Interviewer: A tyrosine on a helix stands out at this site. Our target is the HTH luxR-type domain-containing protein from an unclassified Variovorax: MKTELTRRERDVLVLIVKGLNNKQIARELGLSFYTVKNHVGRLFDRINVASRLEAAVWYMQEGNTP

The starting antibody Fv is: VH: QVQLQESGPGLVKPSETLSLTCTVSGGSDDLERVLFGWIRQPPGKGLEWIGSIDASGFTSYNPSLKSRVTISVDTSKNQFSLKMNSMTAADTAVYYCARDDDDDDDDEEGEGSVYFQYWGQGTLVTVSS VL: QSALTQPPSVSGAPGQRVAISCTGSSANTRVPKIIHWYQQLPRTAPKLLIYGNNKRPSGVPDRFSGSQSGTSASLVITGLQPEDEADYFCQSLVRSLFILVFGTGTKVTVL

Co-folded model of the target and the binder:
Amino acid sequence: MKTELTRRERDVLVLIVKGLNNKQIARELGLSFYTVKNHVGRLFDRINVASRLEAAVWYMQEGNTP
Amino acid sequence: QVQLQESGPGLVKPSETLSLTCTVSGGSDDLERVLFGWIRQPPGKGLEWIGSIDASGFTSYNPSLKSRVTISVDTSKNQFSLKMNSMTAADTAVYYCARDDDDDDDDEEGEGSVYFQYWGQGTLVTVSS
Amino acid sequence: QSALTQPPSVSGAPGQRVAISCTGSSANTRVPKIIHWYQQLPRTAPKLLIYGNNKRPSGVPDRFSGSQSGTSASLVITGLQPEDEADYFCQSLVRSLFILVFGTGTKVTVL
Repeated sequence: MKTELTRRERDVLVLIVKGLNNKQIARELGLSFYTVKNHVGRLFDRINVASRLEAAVWYMQEGNTP
Repeated sequence: QVQLQESGPGLVKPSETLSLTCTVSGGSDDLERVLFGWIRQPPGKGLEWIGSIDASGFTSYNPSLKSRVTISVDTSKNQFSLKMNSMTAADTAVYYCARDDDDDDDDEEGEGSVYFQYWGQGTLVTVSS
Repeated sequence: QSALTQPPSVSGAPGQRVAISCTGSSANTRVPKIIHWYQQLPRTAPKLLIYGNNKRPSGVPDRFSGSQSGTSASLVITGLQPEDEADYFCQSLVRSLFILVFGTGTKVTVL
């Protein structure tokens, strides 16, 4: 496993995989909308994806790596 | 019908601190998805983003200016402010405040961006002895 | 830091078509996925002209259009009018850093 996510980045990723948008993620995590928008951008950069769909694929591939 | 108005001194001495305030009128009461920004433009030159802030205190700054810039918001007064330390002649510019009301077609949030629909008229700040 | 490069000036006669490019700062640099455009008439504040690559705010004539091709973004003005003489800036968000970047600016002259 080459990519290590912070706890906050992992929390955001899990909610993305569940289909929540940034407003819903902000409500769920008790963060402002723009704080979530910034976390999503950082997450996508760290795992090298460009969309929420690609992030979900990455998440499932990560779960398949021993 | 959102209106923004910059206020502050037009003349600042070198090494001193610039302090500007933007007063916001009109618009909706829902500031959750509103981002405020400061942008400057030296005479005859291009636009330079200084930084942005939202109602909750989220901030982001231009890395080249970050060490000497502070942006703050006072929602009770409908104002947000810019302080910039250690002013030099290179900081002479028109300073604009601006506002982004995030578009609520937000199901494409991974592809969303920030752009300013509303701008103040700008205020010229001259740095001179 | 990312920079967005535009030609310093373009010109056209009334009724003609002009195009303004917005490209990354280094060779082979892709432009950001989403580009916005502002018009700045002489001695006025910038005004949002195009957002989300190709969308026009209410009140912007359909002779203004935008596009993005991955290596370049473009603002096109068809049917050029004297009142289109202005400076034009592209702008993007560096999403992973939450940094806003303006293009270098293009002066459009109507001949």

What surrounds that tyrosine?

Designer: Target Y34 lies against VH L35, D54 and F58 and VL F98, and hydrogen-bonds with the backbone of VH R33. Numbering is sequential along each chain. All structures and binding effects here are a model's informed guesses, not measurements.

Interviewer: Rate V to I at VH position 34, with R to K at VL position 95, for affinity.

Designer: Negative, the model predicts. VH V34 in CDR-H1 only grazes target Y34, while VL R95 in CDR-L3 brushes target G41, F44 and A50. The variant has no reliable pose, so such light contacts leave the loss unexplained.

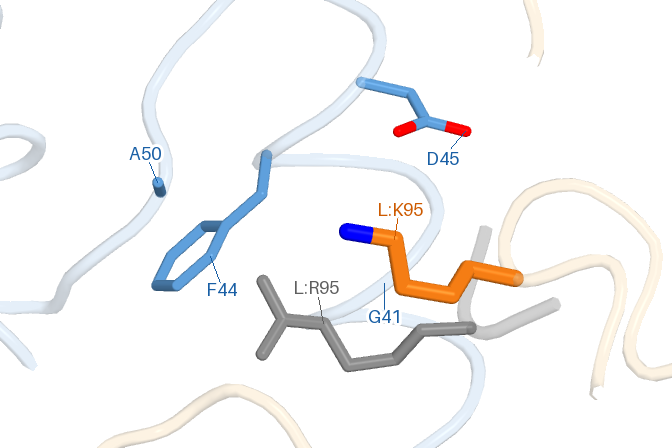
R to K at VL position 95, with the old side chain gray, the new one orange, and target G41, F44, D45 and A50 blue. The close-ups each come from a single predicted structure, whose polar contacts are dashed; the discussion ignores those that don't recur across predictions.

Interviewer: What's the verdict on D to Q at VH position 54 and S to N at VH position 56?

Designer: Unfavourable, with much weaker predicted binding. In CDR-H2, VH D54 rests against target Y34 and VH S56 hydrogen-bonds to target S32. Both replacements are larger and may crowd this corner, though the model finds no dependable arrangement to inspect.

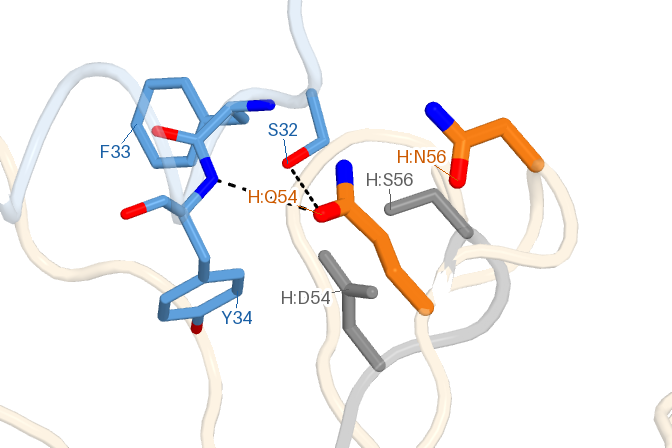
D to Q at VH position 54 and S to N at VH position 56, beside target S32, F33 and Y34.

Interviewer: Does E to D at VH position 109, with P to A at VL position 57, leave binding unchanged?

Designer: Yes, about unchanged in the prediction. VH E109 in CDR-H3 touches target N21 and hydrogen-bonds to N22. The shorter aspartate instead skims target F44 and A50 through R52, while VH D107 picks up N21, perhaps compensating. VL position 57, in CDR-L2, makes no lasting contact either way.

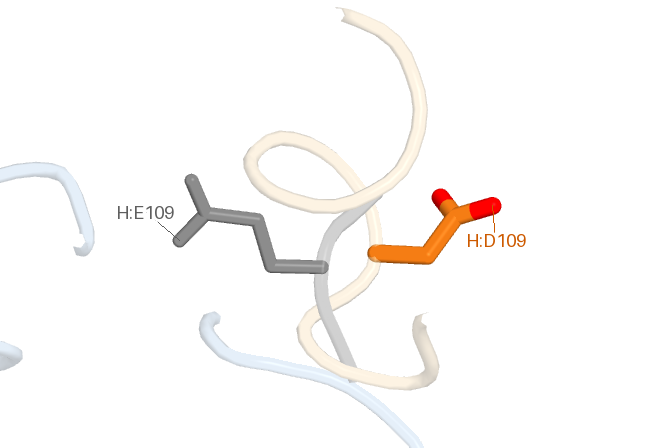
E to D at VH position 109, with the old binder overlaid on the new pose and no target residue near enough to draw.

Interviewer: Can the variant with D to Y at VH position 102 and G to R at VH position 110 out-bind the running best?

Designer: No, it is predicted to fall short. Both sit in CDR-H3. VH D102 leans on target F33 and forms a salt bridge with K37, which tyrosine cannot do. VH G110 brushes target F44, A50 and R52, where arginine adds bulk and positive charge. With no convincing pose, either could be responsible.

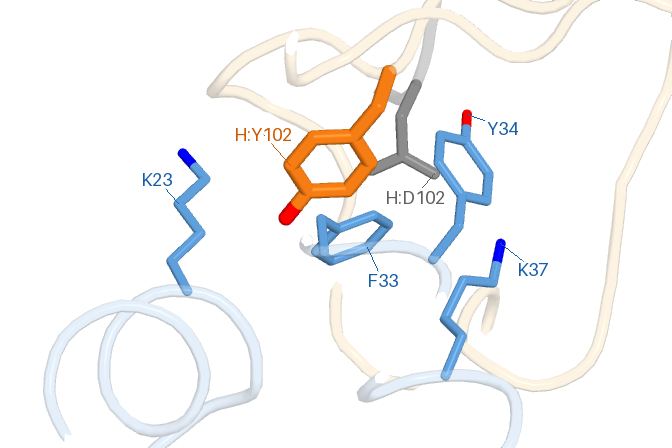
D to Y at VH position 102, near target K23, F33, Y34 and K37.

Interviewer: Rate E to Y at VH position 32, together with L to N at VH position 35.

Designer: Strongly negative, by the model's estimate. In CDR-H1, VH E32 lightly touches target K23, F33 and Y34, while VH L35 gives Y34 a nonpolar surface. No clear pose survives. Asparagine probably suits that ring less well, but the charge lost near target K23 may also matter.

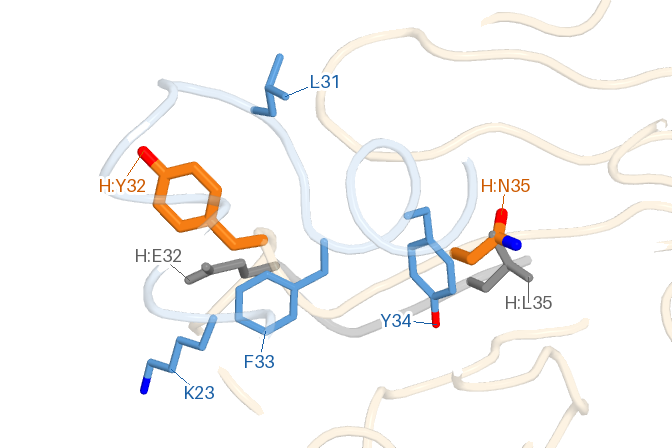
E to Y at VH position 32 and L to N at VH position 35, near target K23, F33 and Y34.

Interviewer: What's the verdict on D to E at VH position 54 plus R to L at VL position 95?

Designer: Very unfavourable for predicted binding. Glutamate keeps the charge beside target Y34 but lengthens the side chain, and leucine removes arginine's polar tip near target F44. The pose becomes uncertain. Both positions have now changed in two weaker variants, though never alone.

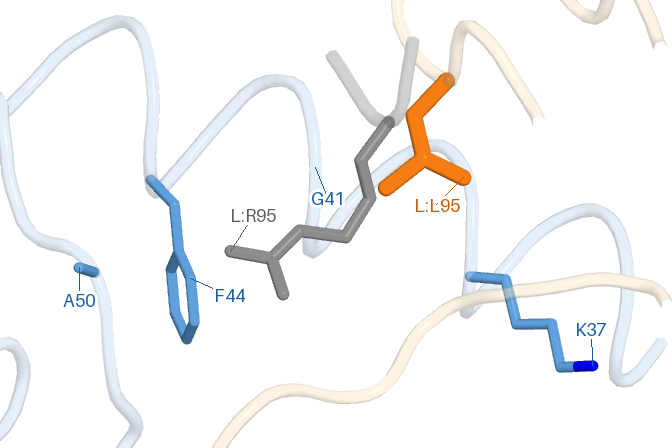
R to L at VL position 95, with target K37, G41, F44 and A50.

Interviewer: Does F to L at VH position 58, with S to K at VL position 96, leave binding unchanged?

Designer: No, predicted binding goes down. VH F58 in CDR-H2 covers target Y34, T35 and N38, and VL S96 in CDR-L3 meets target D45. Leucine lacks the broad aromatic face, a plausible cost, but there is no trustworthy pose to separate the edits.

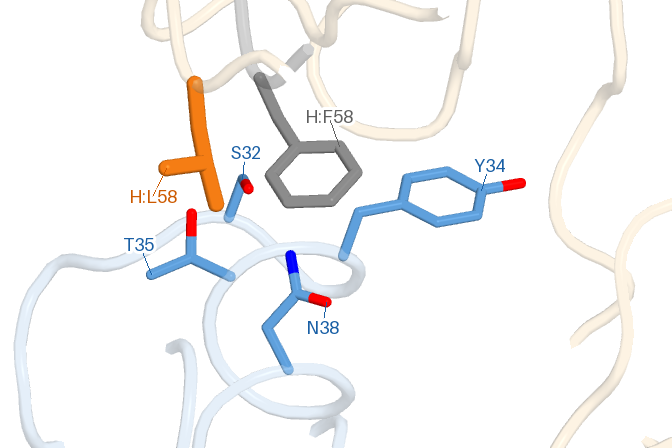
F to L at VH position 58, beside target Y34, T35 and N38.

Interviewer: Can L to K at VH position 35, with S to E at VH position 56, beat the running best?

Designer: No, it is expected to fall far short. A charge replaces the leucine against target Y34, and a long acid replaces the serine bonded to target S32. The model cannot place this variant with confidence. Burying either charge could be costly.

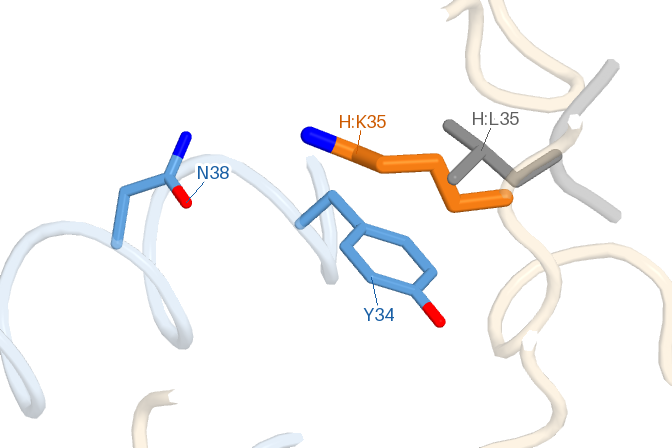
L to K at VH position 35, near target Y34 and N38.

Interviewer: Rate R to F at VH position 33 and L to V at VH position 35.

Designer: Negative, most likely. VH R33 in CDR-H1 lies along target F33 and bonds to Y34 through its backbone, despite the like charge of target K23 nearby. Phenylalanine removes that repulsion and valine stays nonpolar, yet no firm pose emerges. Shape may matter at position 35, beyond greasiness alone.

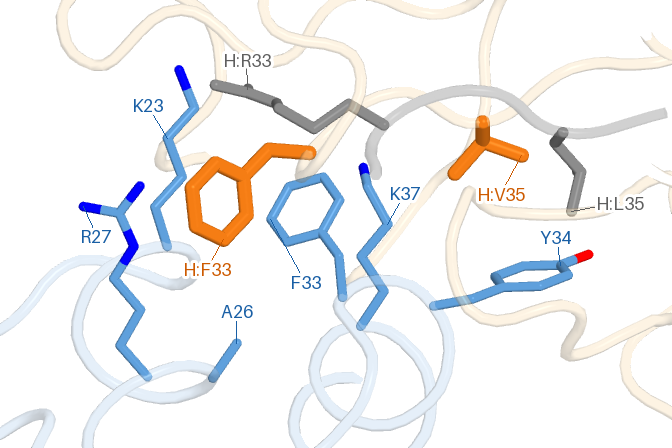
R to F at VH position 33 and L to V at VH position 35, with target K23, F33, Y34 and K37.

Interviewer: What's the verdict on E to I at VH position 111 and K to I at VL position 33?

Designer: Favourable: predicted binding improves, and this becomes the running best. VH E111 in CDR-H3 has no steady contact, whereas isoleucine just reaches target F44. In CDR-L1, VL position 33 loses its faint touch on target A50. A nonpolar neighbour may suit F44, but these contacts explain little.

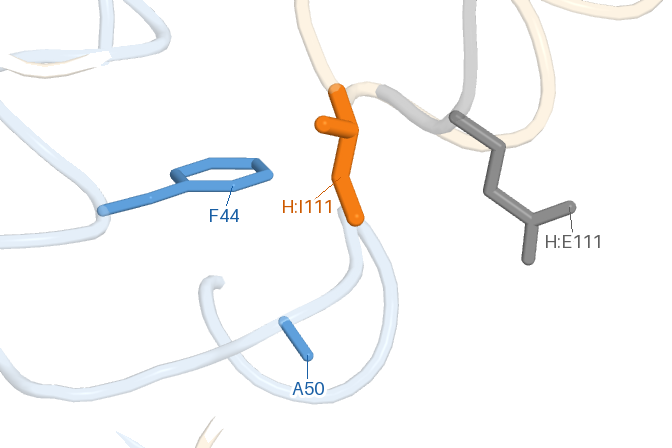
E to I at VH position 111, beside target F44 and A50.

Interviewer: Does E to Y at VH position 109, with R to F at VL position 30, leave binding unchanged?

Designer: Yes, essentially, as modelled, so neither is kept. In the running best, VH E109 now only skims target A50, S51 and R52. Tyrosine does likewise and also brushes F44. VL position 30, in CDR-L1, rests on target N48 with either side chain. Both spots seem permissive.

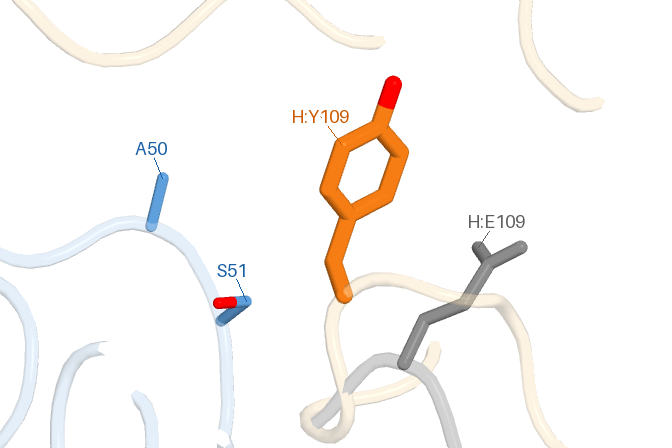
E to Y at VH position 109, near target A50 and S51.

Interviewer: Can the variant with V to K at VL position 31 and F to L at VL position 98 out-bind the running best?

Designer: No, the model puts it behind. VL V31 in CDR-L1 grazes the target loop from N48 to A50, and VL F98 in CDR-L3 presses on target N38. No credible pose remains. Either charge beside that loop or the missing ring could be the cause.

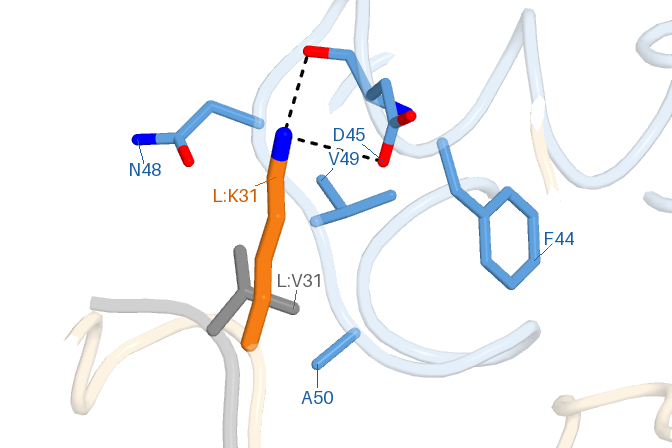
V to K at VL position 31, with target F44, N48, V49 and A50.

Interviewer: Rate S to G at VH position 113, with S to K at VL position 96.

Designer: Null, most likely, and the running best stays. VH S113 in CDR-H3 bonds to target K37 through its backbone, which glycine preserves. VL K96 still touches target D45 but loses serine's hydrogen bond, while VL V31 settles onto target A50. Lysine's acceptance here hints that the earlier loss came from F to L at VH position 58, although the background differs.

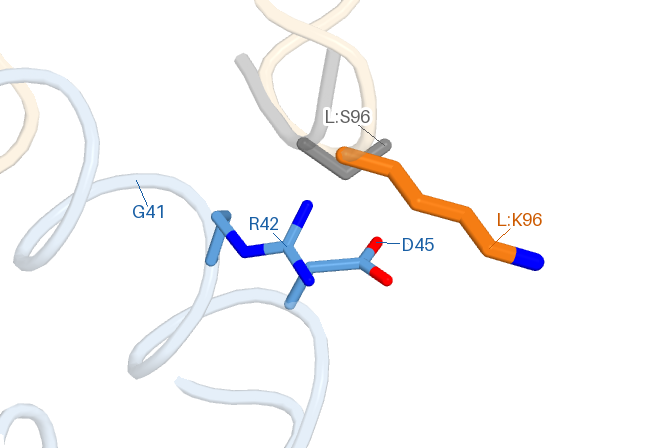
S to K at VL position 96, near target G41, R42 and D45.

Interviewer: What's the verdict on G to V at VH position 112 and N to K at VL position 28?

Designer: Favourable, with stronger predicted binding, so both carry forward. VH G112 in CDR-H3 hardly reaches target K37, whereas valine sits against target V40, a natural nonpolar pairing. VL position 28 in CDR-L1 has no steady contact before or after. Valine is the likelier contributor, though it isn't isolated.

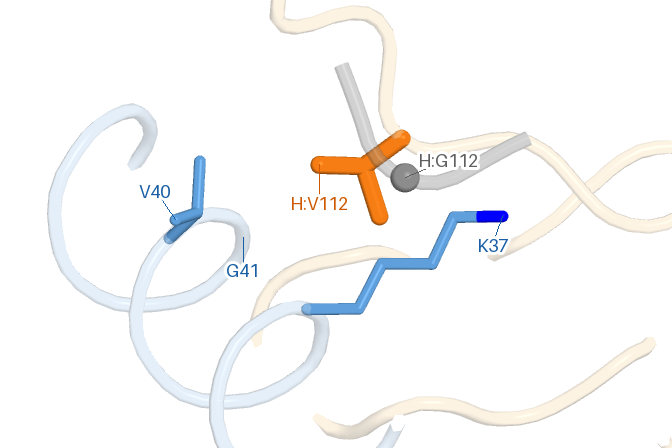
G to V at VH position 112, beside target K37, V40 and G41.

Interviewer: Does D to P at VH position 102, with R to I at VL position 95, leave binding unchanged?

Designer: No, computed binding drops sharply. Proline keeps the contact with target F33 but loses the K37 salt bridge. VL R95 by now lies over target G41 and F44 and hydrogen-bonds to the backbone of F44 and V49; isoleucine retains only G41. New contacts, from VH D100 to target Y34 and VL R30 to target N48, apparently cannot offset those polar losses.

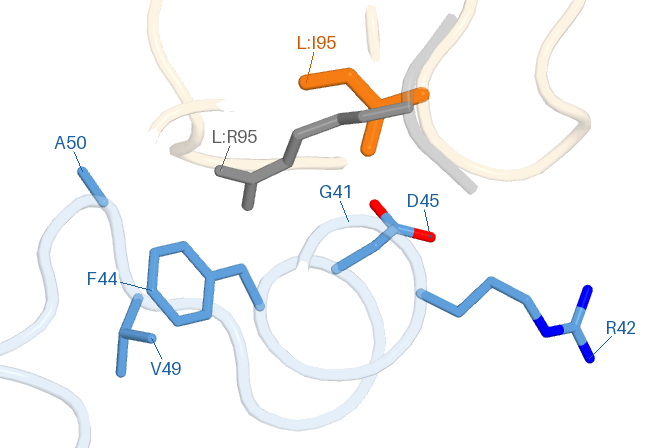
R to I at VL position 95, with target G41, F44, D45 and V49.

Interviewer: Can R to K at VL position 30, with L to S at VL position 97, outdo the running best?

Designer: Yes, it is predicted to, and both are kept. VL position 30 trades a backbone hydrogen bond to target N48 for packing there. VL position 97 in CDR-L3 has no steady contact either way. Meanwhile VL R95 gains a salt bridge with target D45, so the benefit may be indirect.

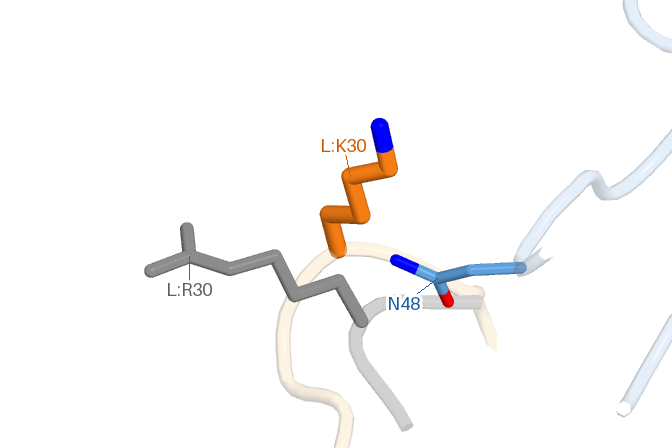
R to K at VL position 30, next to target N48.

Interviewer: Which design is best overall?

Designer: That last variant, predicted to bind far better than the start, with a confidently modelled interface. It carries VH I111 and V112 and VL K28, K30, I33 and S97: VH: QVQLQESGPGLVKPSETLSLTCTVSGGSDDLERVLFGWIRQPPGKGLEWIGSIDASGFTSYNPSLKSRVTISVDTSKNQFSLKMNSMTAADTAVYYCARDDDDDDDDEEGIVSVYFQYWGQGTLVTVSS VL: QSALTQPPSVSGAPGQRVAISCTGSSAKTKVPIIIHWYQQLPRTAPKLLIYGNNKRPSGVPDRFSGSQSGTSASLVITGLQPEDEADYFCQSLVRSSFILVFGTGTKVTVL

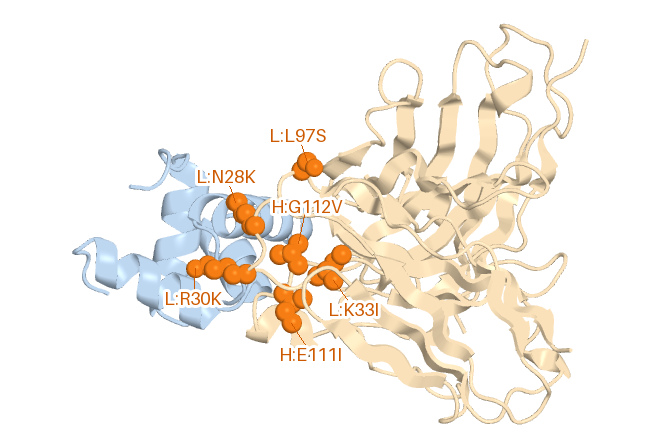
The final complex, with the target pale blue, the binder pale orange, and side chains that differ from the start as orange spheres.

Interviewer: What does this target want from a binder?

Designer: The predictions favor keeping the surroundings of target F33, Y34 and N38 intact: VH R33, leucine at VH 35, short polar residues at VH 54 and 56, and aromatic rings at VH 58 and VL 98. They favor aspartate at VH 102 for target K37, and arginine at VL 95 to reach D45 and the backbone of F44 and V49. Nonpolar side chains at VH 111 and 112 appear to suit target F44 and V40. VH D107 bonds to target N22, and the backbone of VH 113 to K37.

Avoid enlarging VH 54 and 56, making VH 35 polar, or replacing VH D102 or VL R95, even with lysine for that arginine. VH 109 and VL 30 look more forgiving. Since every edit comes in a pair, each single-position preference remains an inference.